How can an antibody grip a surface where oily and charged groups lie side by side? This bacterial plasmid stabilization protein presented strands and short helices bearing tyrosines, an isoleucine and several glutamates. Covering nonpolar groups is generally favorable, but burying a carboxylate without a polar partner is costly.

Target sequence: MAWQLAVDPSAQKQLRRFPQKDIERIRLGLQSLANNPFIGDMQKMKGEESIWRRRVGSYRIKYELYISERTVYVYEIKRRGSNTY

Starting antibody Fv: VH: EVQLQESGPSLVKPSQTLSLTCSVTGDSVSRRLWSWIRKFPGNKLEYMGYIFPNGSPGYHPSLKSRISITRDTSKNQYYLQLNSVTTEDTATYYCASRNLDVWGAGTTVTVSS VL: DIVLTQSPATLSVTPGDSVSLSCRASQSVDKFLHWYQQKSHESPRLLIKYTSERLSGIPSRFSGSGSGTDFTLSINSVETEDFGMYFCQQAYSPPSTFGGGTKLEIK

Predicted starting complex, target first:
């Protein structure tokens, strides 16, 4: 059961600044999330009832599930360094 | 505390456009998904559509050809337009927050000649 | 569209009675089923989300159960303020749909 993806303007801006190979990896991660947002590496954010996080390589995708609208709304895509901290 | 209030005409003639405003206080119209729901005579509820924080709307498939949901972030309002109304569009119209946990008071719209 | 059938259409009871309201879905909605109360001249009020999660401020005499296609709202010891309409809503598959309602009225 496929879900729609909607990407917040701030997340779109973030995405455009990443290397092209990382953008493609992130797009595959977003496709997987839209295919089934309940399967895979996901964490519910504390204090945020409907906000979730998924990792794609060195990136974190913060999103909300609008279940009635069958939509994954992406708020933020951030890179963590390979030696983060 | 989030509060929602619908406003608009109480009477619309068939074939005209119904236009309603939802005024939001206690939250920003750009921070959440906001919805329009209507209740027909006979107590039938219909989820009409919504608007995302980025301004993109979504619509009930049966209404898609004649519905429009938009917003004005500077006024902290969002809007419903329903074109080509008939008497079957007579209903009480509600705006509501994303989880339908906060509702406006509702506004009754009659479509009649 | 997923059809929700609520039964009975009307339930006449005396305050203090315990009641169960049924909502049946035409196909599975998993646990994504919500219950609303609407009293005369009021907006709908969300009581229970995701089958059994009571909202803050909702009296403990309200409880929800079920899964898949069969759902129940239970009210232990109905109070006079509980009379009104009750609706179920599925939030599993677009478009989100509501049941036709059950009217809870005084006998």
């Amino acid at each position: 059961m496929a879900w729609q993806l909607a990407v917040d303007p701030s997340a779109q801006k973030q995405l455009r600044r990443f290397p092209q190979k990382d953008i493609e990896r992130i797009r595959l991660g977003l496709q997987s999330l839209a295919n089934n947002p309940f399967i895979g590496d996901m964490q519910k954010m504390k204090g945020e009832e409907s906000i979730w996080r998924r990792r794609v390589g060195s990136y974190r995708i913060k999103y909300e599930l609008y279940i009635s609208e069958r939509t994954v709304y992406v708020y933020e895509i951030k890179r963590r360094g390979s030696n983060t901290y | 505390e989030v509060q929602l209030q619908e406003s608009g005409p109480s009477l619309v003639k068939p074939s005209q456009t119904l236009s309603l405003t939802c005024s939001v206080t206690g939250d920003s119209v750009s921070r959440r998904l906001w919805s329009w729901i209507r209740k027909f005579p006979g107590n039938k509820l219909e989820y009409m559509g919504y608007i995302f924080p980025n301004g993109s709307p979504g619509y009930h498939p049966s209404l898609k050809s004649r519905i429009s949901i938009t917003r004005d972030t500077s006024k902290n309002q969002y809007y419903l337009q329903l074109n080509s109304v008939t008497t079957e569009d007579t209903a009480t119209y509600y705006c509501a927050s994303r989880n339908l946990d906060v509702w406006g008071a509702g506004t009754t719209v009659t479509v009649s000649s | 569209d997923i059809v929700l059938t609520q039964s009975p259409a009307t339930l006449s009871v005396t305050p203090g009675d315990s009641v169960s309201l049924s909502c049946r879905a035409s196909q599975s909605v998993d646990k994504f089923l919500h219950w609303y109360q609407q009293k005369s001249h009021e907006s709908p009020r969300l009581l229970i989300k995701y089958t059994s999660e009571r909202l803050s401020g909702i009296p403990s005499r309200f409880s929800g159960s079920g899964s898949g296609t069969d759902f129940t709202l239970s009210i232990n010891s109905v109070e006079t303020e509980d009379f009104g309409m009750y609706f179920c809503q599925q939030a599993y598959s677009p478009p989100s749909t509501f049941g036709g309602g059950t009217k809870l009225e005084i006998k």

Numbering runs sequentially along each chain. Antibody residues are marked heavy or light, and all others belong to the target. Every structure and outcome here is a prediction, with no binding measurement behind it.

## Variant 1

Heavy leucine 33 to tryptophan changed a CDR-H1 residue lying against Tyr66 and Glu69. Heavy asparagine 54 to isoleucine altered a CDR-H2 residue touching Pro9 and Tyr73, with a backbone hydrogen bond to the latter. Light tyrosine 92 to methionine replaced a CDR-L3 contact with Met1.

The variant ranked far below the starting design and could not be placed reliably. Tryptophan may have been too bulky, though any of the mutations could have been responsible.

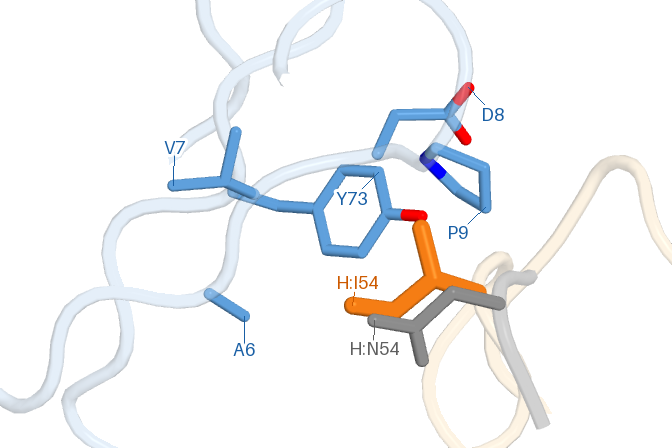
Heavy asparagine 54 to isoleucine, overlaid on the earlier pose near Pro9 and Tyr73, with the old side chain gray, the new one orange and target residues blue. The close-ups each come from a single predicted structure, whose polar contacts are dashed; a bond that most other predictions lack is treated as absent in the text.

## Variant 2

Heavy arginine 31 to asparagine, heavy tyrosine 50 to leucine and light tyrosine 50 to glycine replaced residues that, respectively, grazed Tyr75, rested on Glu69 and covered Ile67.

This combination badly underperformed in silico, leaving its binding mode uncertain. Removing two aromatic rings probably sacrificed useful contact surface.

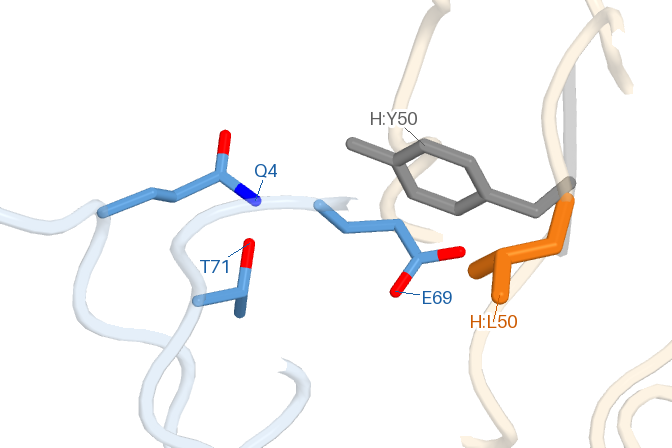
Heavy tyrosine 50 to leucine, near Gln4, Glu69 and Thr71.

## Variant 3

Heavy leucine 33 to isoleucine reshaped the contact with Tyr66 and Glu69. Heavy arginine 98 to tyrosine replaced a CDR-H3 residue that formed a salt bridge with Glu64 and leaned on Tyr66.

The pair came out far behind in the prediction, without a dependable pose. Altering two neighbors of Tyr66 at once may have spoiled the fit around its ring.

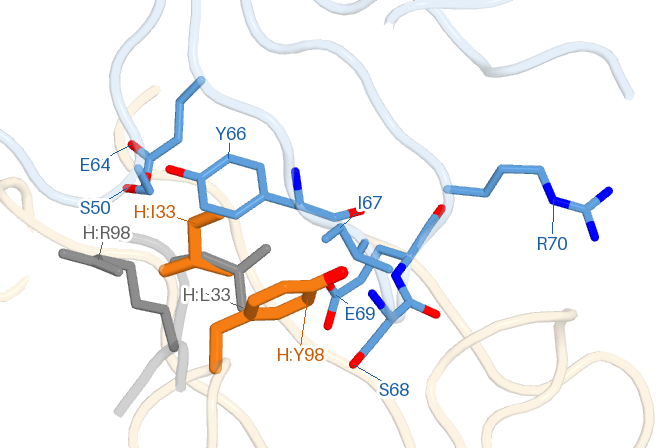
Heavy arginine 98 to tyrosine and heavy leucine 33 to isoleucine, overlaid on the earlier pose near Glu64, Tyr66 and Glu69.

## Variant 4

Heavy arginine 98 to asparagine shortened the partner of Glu64 and Tyr66. Light alanine 91 to aspartate added charge where a small side chain met Ser68.

Together they were expected to hurt greatly, and no trustworthy complex emerged. Removing a positive charge while adding a negative one plausibly suited this glutamate-rich site poorly.

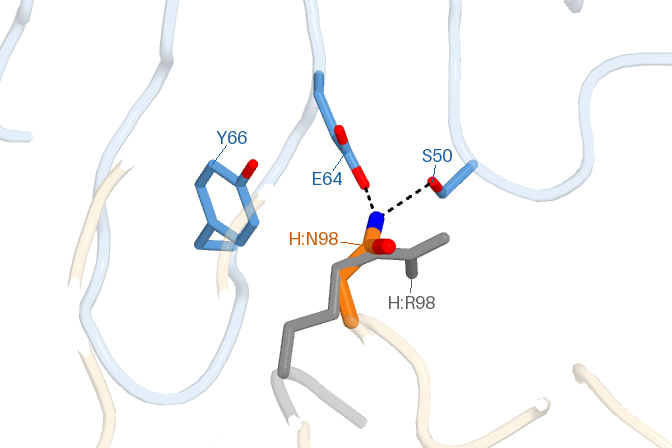
Heavy arginine 98 to asparagine, near Ser50, Glu64 and Tyr66.

## Variant 5

Heavy proline 53 to arginine and heavy asparagine 54 to phenylalanine enlarged two residues touching Tyr73, the second also touching Pro9. Light serine 96 to aspartate changed a marginal contact with Ser68.

The ranking fell steeply, and the pose was unresolved. Exchanging a rigid proline and a small neighbor for large residues may have distorted CDR-H2.

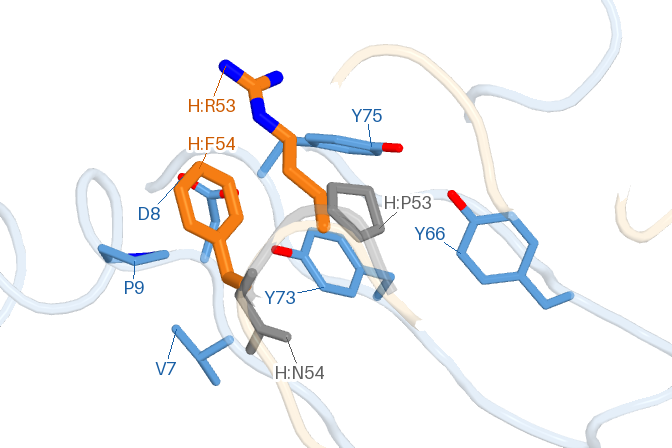
Heavy proline 53 to arginine and heavy asparagine 54 to phenylalanine, overlaid on the earlier pose near Pro9, Tyr73 and Tyr75.

## Variant 6

Heavy arginine 31 to tryptophan replaced a residue brushing Tyr75, while heavy tyrosine 50 to glutamate replaced the ring against Glu69.

This variant ranked far lower, with no credible placement. Repulsion between the new carboxylate and Glu69 was one likely contributor.

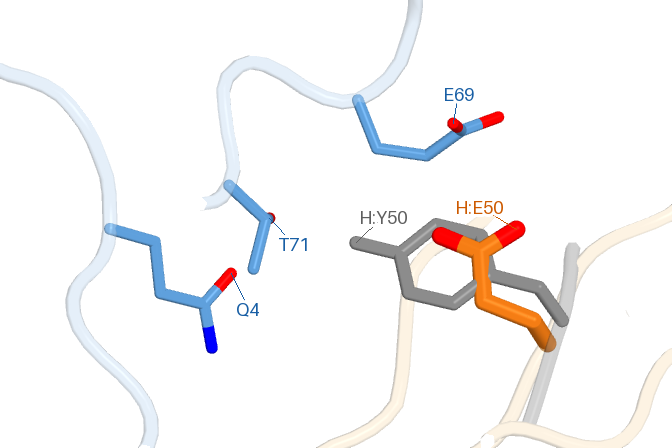
Heavy tyrosine 50 to glutamate, near Gln4, Glu69 and Thr71.

## Variant 7

Heavy asparagine 54 to aspartate kept the shape but changed the charge beside Pro9 and Tyr73. Heavy aspartate 101 to alanine altered a CDR-H3 residue lacking steady target contact.

The variant outperformed the start in silico, and both mutations entered the current lead. Heavy Asp54 kept the Pro9 contact and the backbone bond to Tyr73, though it no longer nestled against that residue. Light Pro94 left Glu69. New hydrogen bonds joined the backbones of heavy Arg31 and Leu33 to Tyr75 and Tyr66, respectively, and heavy Asn99 to the Ile67 backbone. These suggested better-seated loops, but neither mutation could be credited alone.

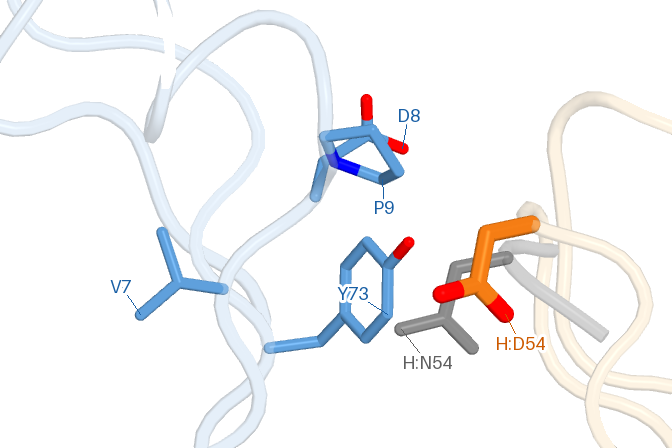
Heavy asparagine 54 to aspartate, near Asp8, Pro9 and Tyr73.

## Variant 8

Heavy aspartate 54 to proline replaced the partner of Pro9 and Tyr73. Light tyrosine 92 to asparagine shrank a residue that touched Met1 and Arg70 and bonded to Arg70 through its backbone.

The prediction was essentially level with the current lead, which stayed. Heavy Pro54 only skimmed Val7, and light Asn92 kept just its backbone bond. The backbone bonds from heavy Arg31 and Leu33 vanished, but heavy Arg32 paired with Glu64, while heavy Asn99 and light His34 gained bonds to the target backbone. Gains and losses apparently balanced.

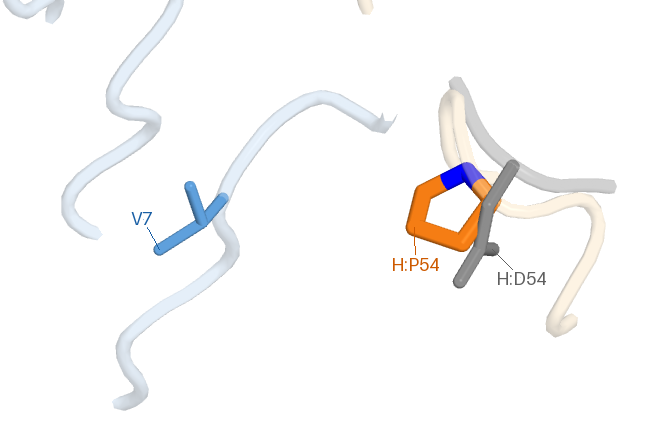
Heavy aspartate 54 to proline near Val7, with the earlier binder overlaid on the new pose.

## Variant 9

Heavy proline 53 to valine changed a contact with Tyr73 and Tyr75, and heavy aspartate 54 to serine changed one with Pro9 and Tyr73. Heavy leucine 100 to tyrosine enlarged a residue just reaching Ser68.

These mutations came out well behind the current lead in the prediction, with no convincing pose. A loosened CDR-H2 or crowding near Ser68 could have been the cause.

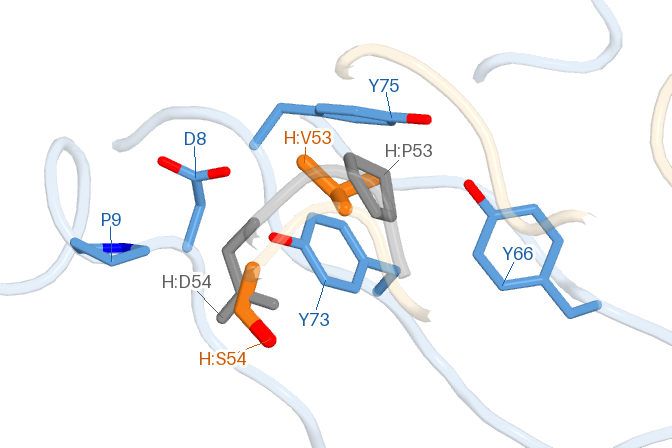
Heavy proline 53 to valine and heavy aspartate 54 to serine, overlaid on the earlier pose near Pro9, Tyr73 and Tyr75.

## Variant 10

Heavy aspartate 54 to valine made the neighbor of Pro9 and Tyr73 nonpolar. Light threonine 51 to valine changed a CDR-L2 residue with no lasting target contact.

The variant ranked higher, and both mutations were carried forward. Heavy Val54 touched Pro9, a reasonable nonpolar match, but lost the bond to Tyr73. Heavy Tyr47 reached Ser68, heavy Pro53 met Tyr66, and heavy Asn99 bonded to the Leu65 backbone. Heavy Leu33 lost its backbone bond, and heavy Arg98 left Glu64 and Tyr66, so its salt bridge appeared dispensable here. This mixed exchange did not clearly explain the gain.

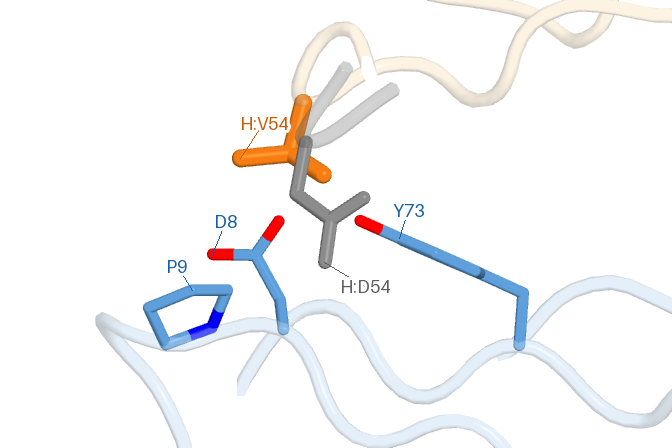
Heavy aspartate 54 to valine, near Asp8, Pro9 and Tyr73.

## Variant 11

Heavy valine 54 to tyrosine enlarged the contact with Pro9. Light tyrosine 92 to leucine removed the ring against Met1 and Arg70.

The pair underperformed the current lead in silico by a wide margin. Heavy Tyr54 touched both Pro9 and Tyr73, while light Leu92 retained only the backbone bond to Arg70. Heavy Arg98 regained its partners, but heavy Arg32 lost a salt bridge to Glu48. The bulkier CDR-H2 may have shifted the binder unfavorably. Losing the light-chain ring seemed an insufficient explanation, since variant 8 had tolerated that.

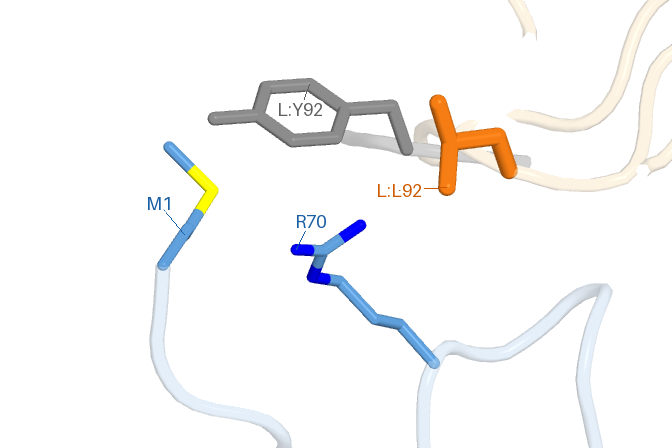
Light tyrosine 92 to leucine, near Met1 and Arg70.

## Variant 12

Heavy leucine 100 to glutamine and light serine 96 to glycine changed two neighbors of Ser68, the first barely in contact and the second resting against it.

They were expected to hurt, so the current lead remained. Both new residues hydrogen-bonded to Ser68, light Gly96 backbone to backbone. Light His34, Leu46 and Lys49 gained contacts with Ile67, but light Ala91 left it, light Phe32 left Phe38, and heavy Pro53 left Tyr66. The new bonds perhaps failed to repay the lost packing and the cost of shedding water.

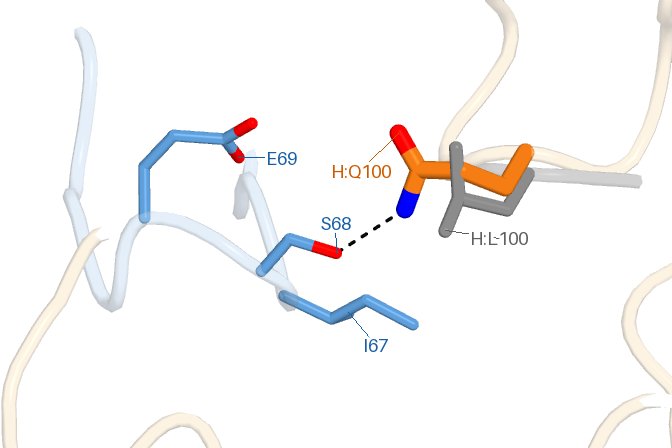
Heavy leucine 100 to glutamine, near Ile67, Ser68 and Glu69.

## Variant 13

Heavy phenylalanine 52 to leucine trimmed a residue spanning Tyr66, Thr71 and Tyr73. Heavy valine 54 to aspartate restored a charge beside Pro9, and heavy proline 57 to threonine changed a residue without stable target contact.

The variant came out ahead in the prediction and became the current lead, keeping all three mutations. Heavy Leu52 held both tyrosines but released Thr71. Heavy Asp54 touched Pro9 and Tyr73 and recovered its backbone bond, as did heavy Leu33 with Tyr66. Some packing on Tyr66, Ile67 and Ser68 disappeared elsewhere. A slimmer CDR-H2 may have settled better against the strands, though no mutation was isolated.

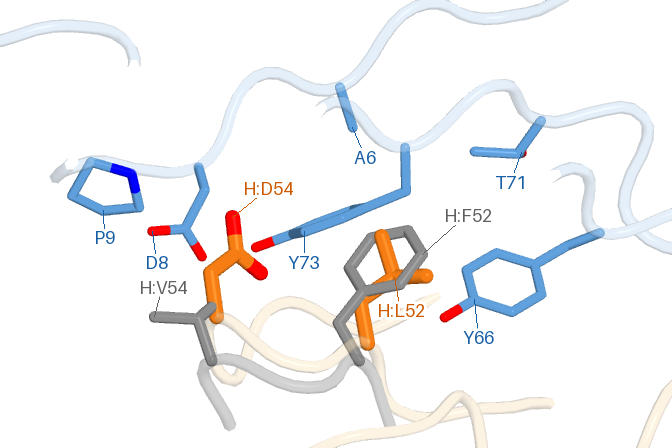
Heavy phenylalanine 52 to leucine and heavy valine 54 to aspartate, near Pro9, Tyr66, Thr71 and Tyr73.

## Variant 14

Heavy arginine 32 to histidine replaced a residue forming salt bridges with Glu48 and Glu64. Heavy aspartate 54 to tyrosine enlarged the partner of Pro9 and Tyr73.

This pair ranked below the current lead. Heavy His32 touched and hydrogen-bonded to Glu64, but both of its predecessor's salt bridges were gone. Heavy Tyr54 added contact with Asp8 while losing the backbone bond to Tyr73. Although heavy Arg98 returned to Glu64 and Tyr66, heavy Arg31 and Pro53 released Tyr75, and heavy Leu52 released Tyr73. Weaker charge pairing and displaced loops probably both contributed.

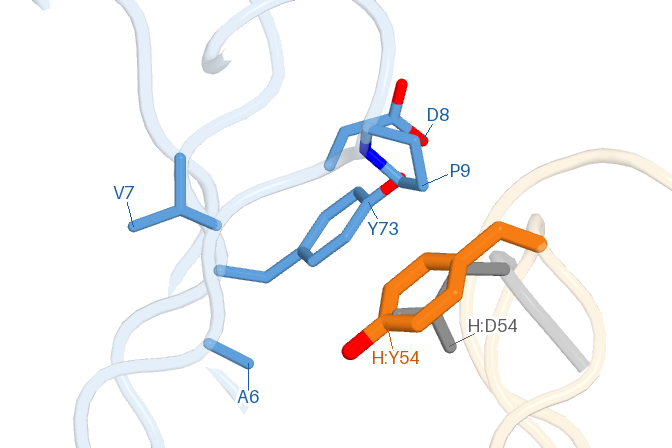
Heavy aspartate 54 to tyrosine, near Asp8, Pro9 and Tyr73.

## Variant 15

Heavy arginine 31 to valine changed a residue whose backbone bonded to Tyr75. Heavy proline 53 to tyrosine and heavy aspartate 54 to phenylalanine replaced contacts with Tyr73 and, respectively, Tyr75 and Pro9.

The variant fell far behind in the prediction, and its placement was unreliable. Two adjacent aromatic rings may have overcrowded CDR-H2.

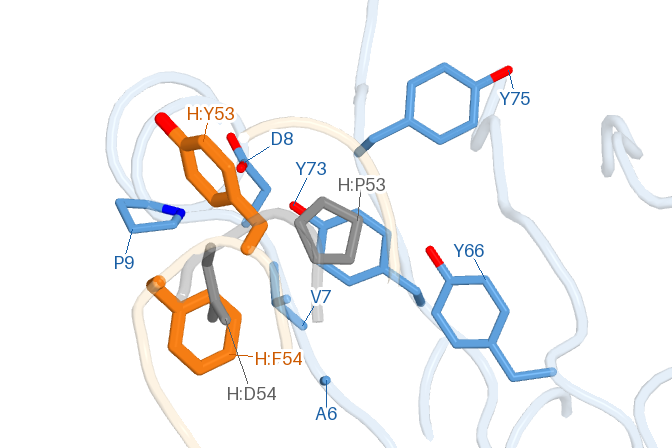
Heavy aspartate 54 to phenylalanine and heavy proline 53 to tyrosine, overlaid on the earlier pose near Pro9, Tyr73 and Tyr75.

## What the predictions favored

Variant 13 was the best overall, ranking far above the start with a confidently modelled interface. It carried heavy Leu52, Asp54, Thr57 and Ala101, plus light Val51.

Final design: VH: EVQLQESGPSLVKPSQTLSLTCSVTGDSVSRRLWSWIRKFPGNKLEYMGYILPDGSTGYHPSLKSRISITRDTSKNQYYLQLNSVTTEDTATYYCASRNLAVWGAGTTVTVSS VL: DIVLTQSPATLSVTPGDSVSLSCRASQSVDKFLHWYQQKSHESPRLLIKYVSERLSGIPSRFSGSGSGTDFTLSINSVETEDFGMYFCQQAYSPPSTFGGGTKLEIK

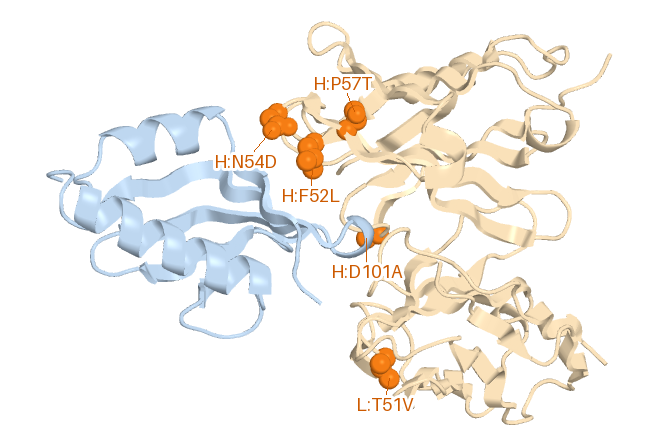
The final complex, with the target pale blue, the binder pale orange and side chains that differ from the start as orange spheres.

The predictions favored compact side chains against Pro9, Tyr66, Tyr73 and Tyr75, supplied by heavy Leu33, Leu52, Pro53 and Asp54. Valine also served at heavy position 54, suggesting that size mattered more than charge there. Hydrogen bonds involving backbone atoms supported this packing, including those from heavy Asn99 to Leu65 and Ile67.

The glutamates were met by positive or aromatic partners: heavy Arg32 for Glu48 and Glu64, light Lys49 for Glu49, and heavy Tyr47 and Tyr50 for Glu69. Light Tyr50 and Ala91 covered Ile67, light Phe32 covered Trp3 and Phe38, and light Tyr92 lay against Met1 and Arg70.

Because mutations always came in groups, the warnings remained tentative. The predictions argued against aromatic bulk at heavy position 54, replacing heavy Pro53 or Leu33, stripping the rings from Ile67 and Glu69, adding carboxylates beside Ser68 or Glu69, and trading nonpolar packing for extra hydrogen bonds around Ser68.